Q: What are the starting sequences?

The target, a DUF1858 domain-containing protein from Chloroflexota: MLYTLKSKAGELLKDKIAVEILEKYVPGITKNPLVTLAKQMPLEKILTLPQAKQAGITEEMLTKLLDEINARKK

The 77-residue minibinder: SKFLTKEEIEGLTPEELTEHIEQSAALFMLFSIFIAFLKKNPEVVGKEQPELVKRIEKVKEEAAKELEALMEELAKH

Modelled complex:
Amino acid sequence: MLYTLKSKAGELLKDKIAVEILEKYVPGITKNPLVTLAKQMPLEKILTLPQAKQAGITEEMLTKLLDEINARKK
Amino acid sequence: SKFLTKEEIEGLTPEELTEHIEQSAALFMLFSIFIAFLKKNPEVVGKEQPELVKRIEKVKEEAAKELEALMEELAKH
């Protein structure tokens, strides 16, 4: 299954391949209790939050991260 | 400020607390990952990467503080 901007954060946390990639970037992130509270939030919706707009993260940057995860999935 | 104050958090219903918890957790998750992703792939944003990472780090830290305050208030219910 390929992830898109409409995918929910919880879908990544349940996918063994996605978890391996996330753990490579941030060891322990998929077991962090704070992170698991985010499961129902669509990824693109996170970028619409005022706090994310203030930081300046774009959909293009998120897409590049998702491209790496999707390249590992066949 | 984009983040809730302690007084604002104390005024939220359990449903509102849960909604804000999910939002703050999502920010914390995504920004933690982006910090590492951008540091390993500095070409994604080029010369703006150091300033972008600093902004993301600040937002991640504020999200963690807000998340802890929200969970503390929800535990009273």

And where do they meet?

A: The binder's second helix lies across a largely hydrophobic target surface that includes Tyr25, Leu34, Ile46, Ile57 and Met61, with its loops and third helix around the edges. All structures and binding effects here come from computation, not measurement.

Q: Trial 1 changes binder Ala25 to Ile, Lys40 to Ile and Ile56 to Met. What happens?

A: The original residues touch target Leu37 and Ala38, Tyr25, and Ile57, respectively. The calculation disfavors the variant. Ile25 reaches target Ile29, Leu34 and Val35, Ile40 loses contact, and Met56 keeps its partner. Binder Glu22 loses its hydrogen bonds, so bulk at position 25 may displace the helix.

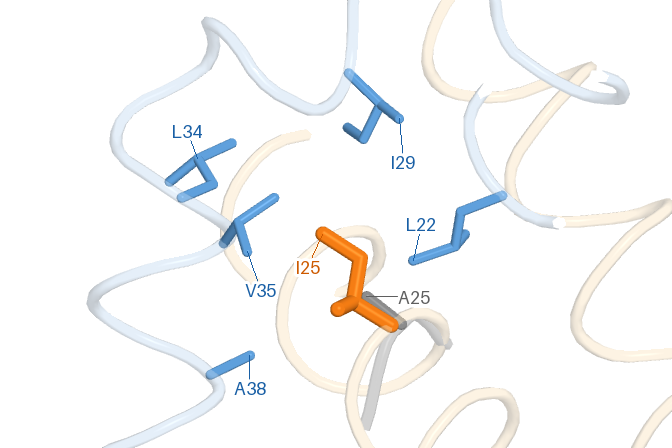
Ala25 to Ile near target Leu34, Val35 and Ala38, with the old binder overlaid on the new pose (old side chain gray, new orange, target blue). The close-ups each come from a single predicted structure, whose polar contacts are dashed; the discussion ignores those that don't recur across predictions.

Q: Trial 2: Gln23 to Val and Phe37 to Trp?

A: Both are on helix two, Gln23 against target Met41 and Leu49, Phe37 against target Tyr25, Lys64 and Leu65. The prediction is about level, so the start remains the incumbent. Those contacts persist, and Trp37 adds a hydrogen bond to target Glu68, perhaps offset by lost packing elsewhere.

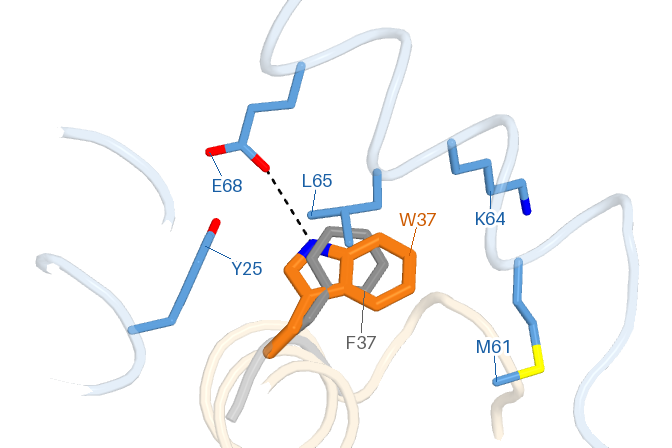
Phe37 to Trp among target Tyr25, Met61, Lys64, Leu65 and Glu68.

Q: And trial 3, Glu22 to Tyr, Phe31 to Gln and Ala36 to Tyr?

A: Glu22 hydrogen-bonds to the backbone of target Gln40 and Met41, Phe31 covers target Ala52, Ala55 and Ile57, and Ala36 meets target Tyr25. This underperforms in silico. The binder cannot be placed reliably, so no contacts explain why.

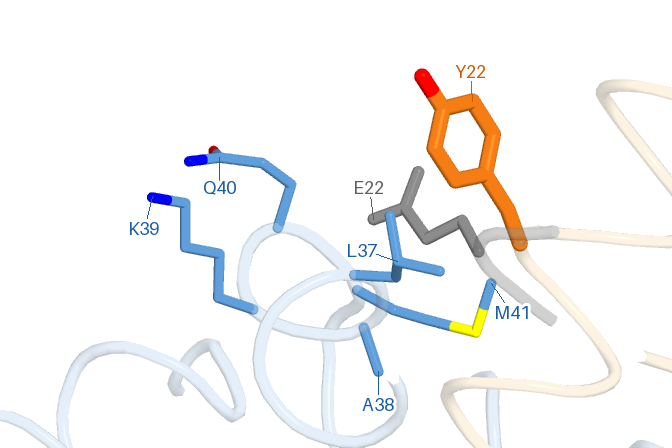
Glu22 to Tyr near target Gln40 and Met41.

Q: Trial 4 has Lys2 to Phe and Phe3 to Leu. How does it compare?

A: In the opening loop, both originals touch target Gln51, and Lys2 also meets target Pro50. Predicted binding is essentially unchanged, and the incumbent stays. Phe2 adds target Gln54 but loses a backbone hydrogen bond, while Leu3 disengages.

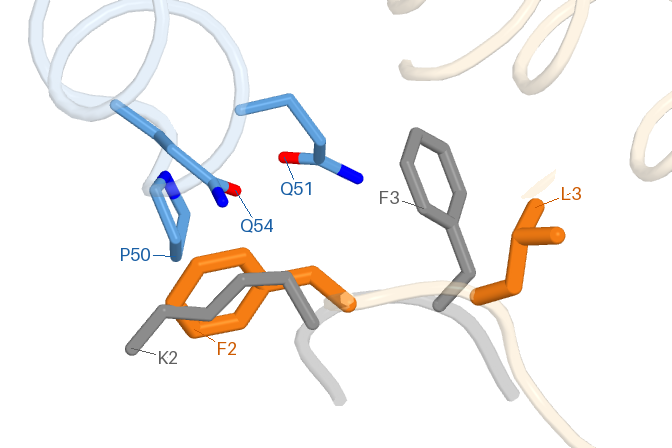
Lys2 to Phe and Phe3 to Leu beside target Pro50, Gln51 and Gln54.

Q: Trial 5: Ala26 to Lys and Met71 to Trp?

A: Ala26 nestles against target Met41 and Ile46, and Met71, on helix three, against target Leu37. The predicted loss is large, with no trustworthy binding geometry. A long, charged side chain plausibly fits that hydrophobic spot poorly, though Trp71 may contribute.

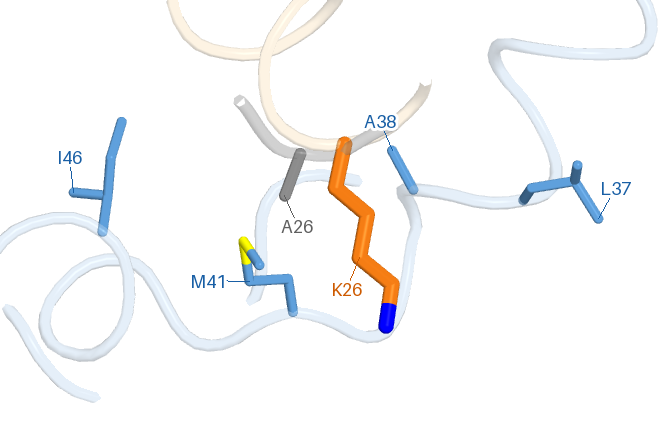
Ala26 to Lys near target Ala38, Met41 and Ile46.

Q: What about trial 6, Lys2 to Tyr with Ala25 to Ile?

A: Lys2 starts beside target Pro50 and Gln51, Ala25 beside target Leu37 and Ala38. The modelled interface deteriorates. Tyr2 adds target Gln54 and Ile25 meets target Leu34 and Val35, but the binder shifts and Glu22 again loses its hydrogen bonds. The resemblance to trial 1 suggests crowding by Ile25.

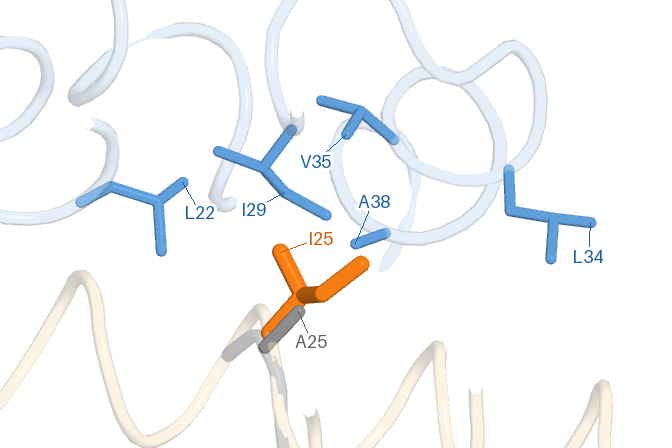
Ala25 to Ile near target Leu34, Val35 and Ala38, with the old binder overlaid on the new pose.

Q: Trial 7: Phe34 to Met and Ala36 to Val?

A: On helix two, Phe34 contacts target Ile57, Met61 and Leu62, and Ala36 contacts target Tyr25. The calculation strongly favors this pair, making it the incumbent. Val36 keeps its partner, and Met34 cedes target Leu62 to binder Leu30. Flexible methionine may let the helix settle better, even though Glu22's hydrogen bonds disappear, but neither mutation is isolated.

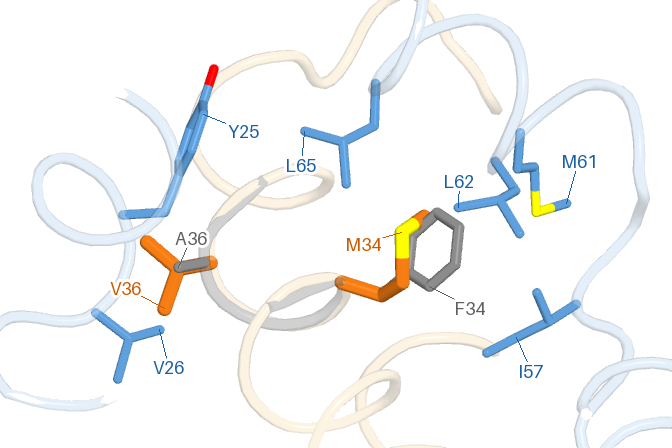
Phe34 to Met and Ala36 to Val with target Tyr25, Ile57, Met61 and Leu62.

Q: Trial 8 brings Lys2 to Pro, Met29 to Leu and Val36 to Ala. What follows?

A: Lys2 now only grazes target Gln51, Met29 touches target Ala9 and Val35, and Val36 touches target Tyr25. This is a predicted gain, and all three carry forward. Pro2 meets target Pro50, Gln51 and Gln54, Leu29 sits among target Ile29, Asn32, Leu34 and Val35, and Ala36 retains its contact. Snugger packing or a stiffer loop could be responsible.

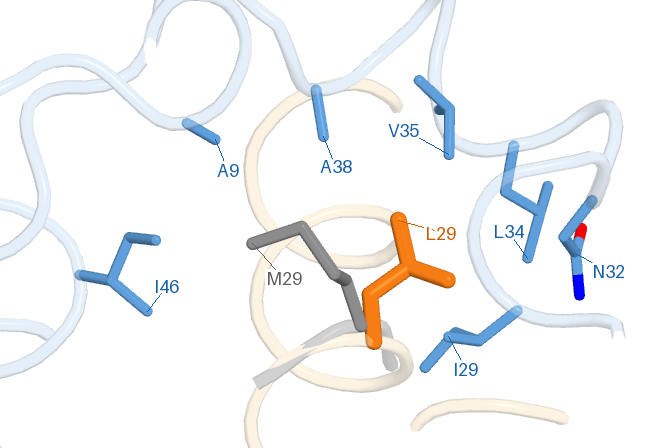
Met29 to Leu among target Ala9, Ile29, Asn32, Leu34 and Val35.

Q: Trial 9: Leu29 to Asp and Asn41 to Arg?

A: Leu29 occupies that mostly hydrophobic patch, while loop residue Asn41 hydrogen-bonds to target Tyr25. By the model, the variant is far less likely to bind. Asp29 retains only target Val35, and Arg41 switches to a salt bridge with target Glu68. Placing a carboxylate among nonpolar side chains is a likely cost.

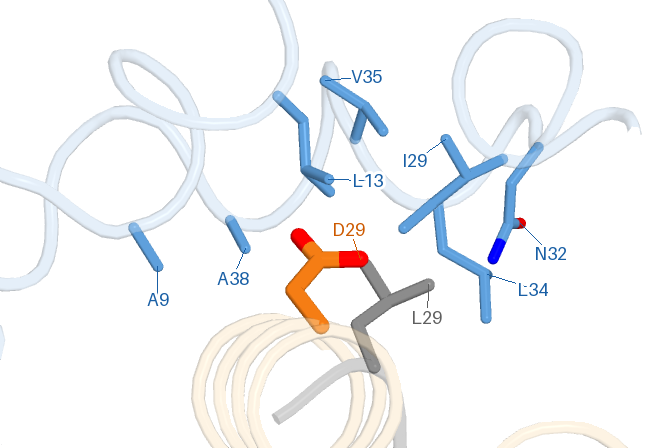
Leu29 to Asp near target Ile29, Leu34 and Val35.

Q: And trial 10, Ala36 to Gly, Lys40 to Asp and Lys47 to Asp?

A: Ala36 and Lys40 touch target Tyr25, while loop residue Lys47 has no lasting partner. The prediction hardly moves, and the incumbent stands. Gly36 nearly loses the ring, Asp40 keeps it and Asp47 stays free, suggesting tolerant positions.

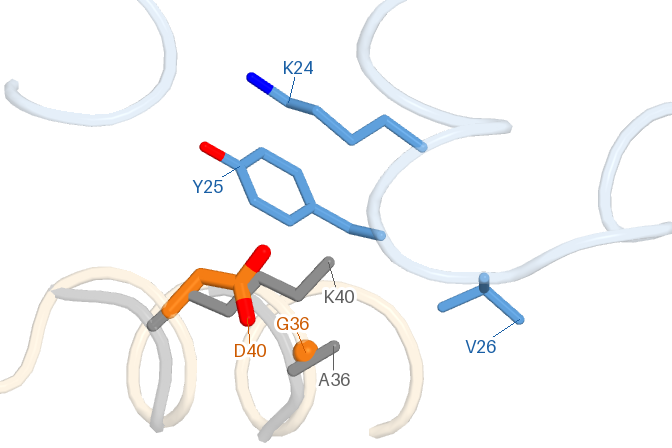
Lys40 to Asp and Ala36 to Gly beside target Lys24, Tyr25 and Val26.

Q: Trial 11: Leu27 to Ala and Ile33 to Val?

A: On helix two, Leu27 contacts target Ile46, Leu49, Gln51 and Ala52, and Ile33 contacts target Leu22, Val26 and Ile29. It is roughly a tie in silico, so neither is kept. Ala27 only skims the surface and Val33 retains just target Leu22. New packing by binder Ala26 and Leu30 may compensate.

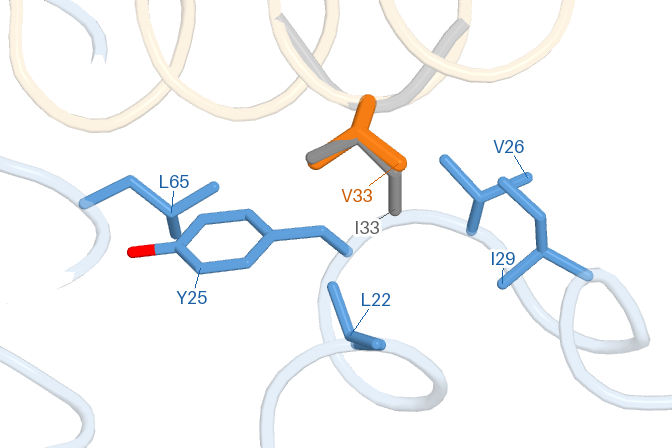
Ile33 to Val near target Leu22, Val26 and Ile29.

Q: How does trial 12 fare, with Gln23 to Ile and Ala25 to Leu?

A: Gln23 rests on target Leu49, and Ala25 on target Leu34 and Leu37. The calculation strongly disfavors the pair. Ile23 makes only glancing contact, Leu25 meets target Leu34, Val35 and Ala38, and binder Ile21 and Leu27 lose packing. Again, bulk at position 25 seems to disturb the helix.

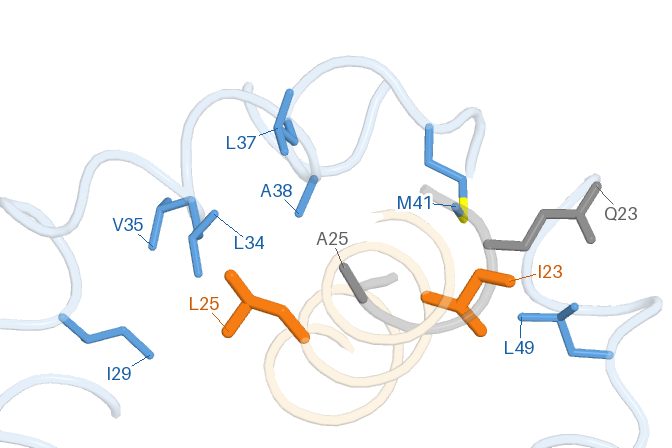
Ala25 to Leu and Gln23 to Ile with target Leu34, Ala38, Met41 and Leu49.

Q: Trial 13: Phe3 to Val and Lys40 to Arg?

A: Phe3 leans on target Gln51, and Lys40 on target Tyr25. A large predicted loss results. Val3 disengages, while Arg40 keeps its partner. The contacts explain this poorly, since position 3 also disengages in trial 4 without a net penalty.

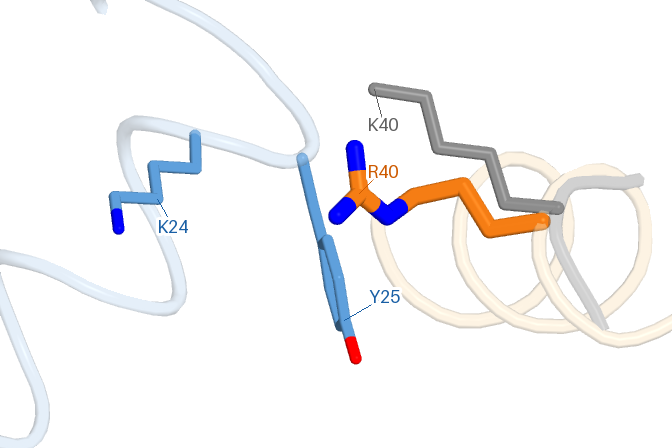
Lys40 to Arg beside target Lys24 and Tyr25.

Q: What about trial 14, Gln23 to Glu and Ala63 to Thr?

A: Gln23 touches target Leu49, while Ala63, on helix three, has no regular target partner. This outperforms the incumbent in silico and replaces it. Glu23 adds target Met41, Thr63 stays off the interface, and binder Ala26, Leu30 and Ile56 gain packing. Attraction between Glu23 and nearby target Lys45 might help, although no salt bridge appears and Thr63 could matter indirectly.

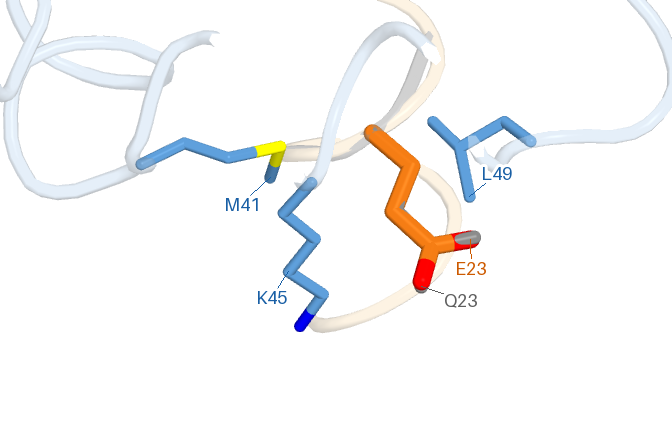
Gln23 to Glu near target Met41, Lys45 and Leu49.

Q: Trial 15: Phe31 to Ile, Phe37 to Val and Lys40 to Ile?

A: Phe31 covers target Gln51, Ala52, Ala55 and Ile57. Phe37 spans target Lys64, Leu65 and Tyr25, sharing that tyrosine with Lys40. The modelled interface deteriorates sharply. Ile31 keeps only target Ile57, and Val37 and Ile40 only target Tyr25. The smaller, branched side chains probably lack the rings' reach.

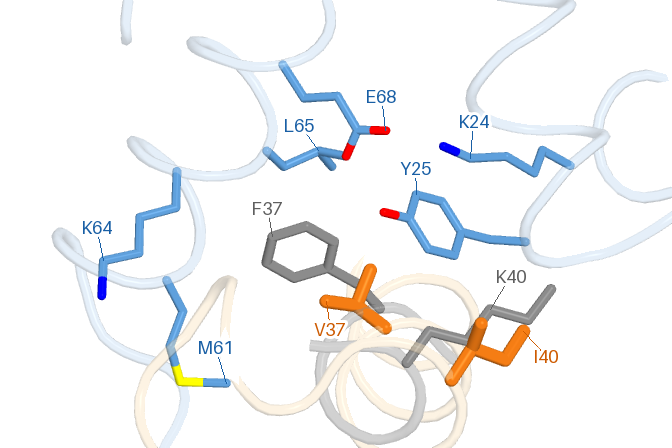
Phe37 to Val and Lys40 to Ile near target Tyr25, Lys64 and Leu65.

Q: Trial 16: Phe31 to Val and Asn41 to Tyr?

A: Phe31 covers the same patch, and Asn41 hydrogen-bonds to target Tyr25. Binding is much less likely, by the model. Val31 scarcely reaches target Ile57, while Tyr41 moves to target Ile21, Glu68 and Arg72, hydrogen-bonding to the arginine. Losing either the phenyl ring or the original hydrogen bond could explain it.

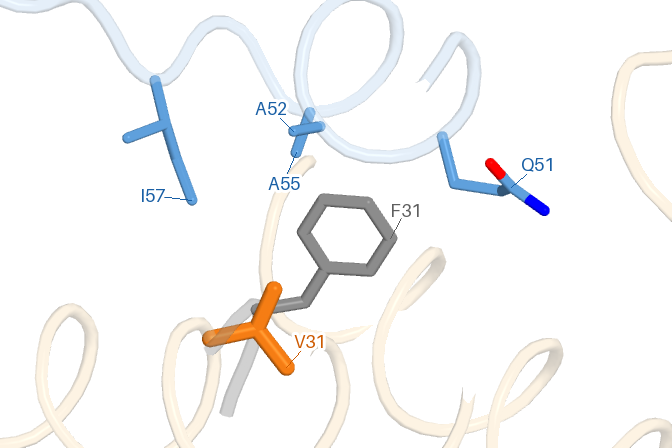
Phe31 to Val near target Gln51, Ala52, Ala55 and Ile57.

Q: Which design is best overall?

A: The trial 14 design, which far outperforms the start in silico and has a confidently predicted interface. It carries Lys2 to Pro, Gln23 to Glu, Met29 to Leu, Phe34 to Met and Ala63 to Thr.

Its sequence: SPFLTKEEIEGLTPEELTEHIEESAALFLLFSIMIAFLKKNPEVVGKEQPELVKRIEKVKEETAKELEALMEELAKH

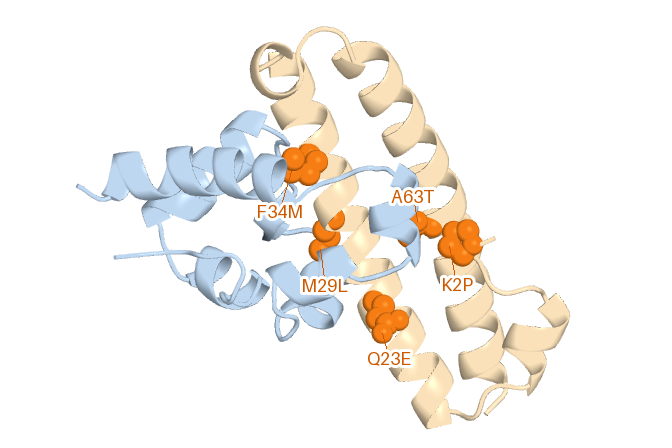
The final complex, with the target pale blue, the binder pale orange and side chains that differ from the start as orange spheres.

Q: What does this target want from a binder?

A: The predictions favor a closely fitted hydrophobic face on helix two: small alanines at binder positions 25 and 26, leucines at 29 and 30, flexible methionine at 34, and aromatic rings at 31 and 37. Around it, the favored design has Pro2, Phe3, Glu23, and Asn41 hydrogen-bonded to target Tyr25.

They disfavor variants with bulk at binder position 25, charge at 26 or 29, or smaller replacements for those rings, and a new polar contact at the edge does not by itself signal a gain. Because every trial combines mutations, these preferences for individual positions remain inferences.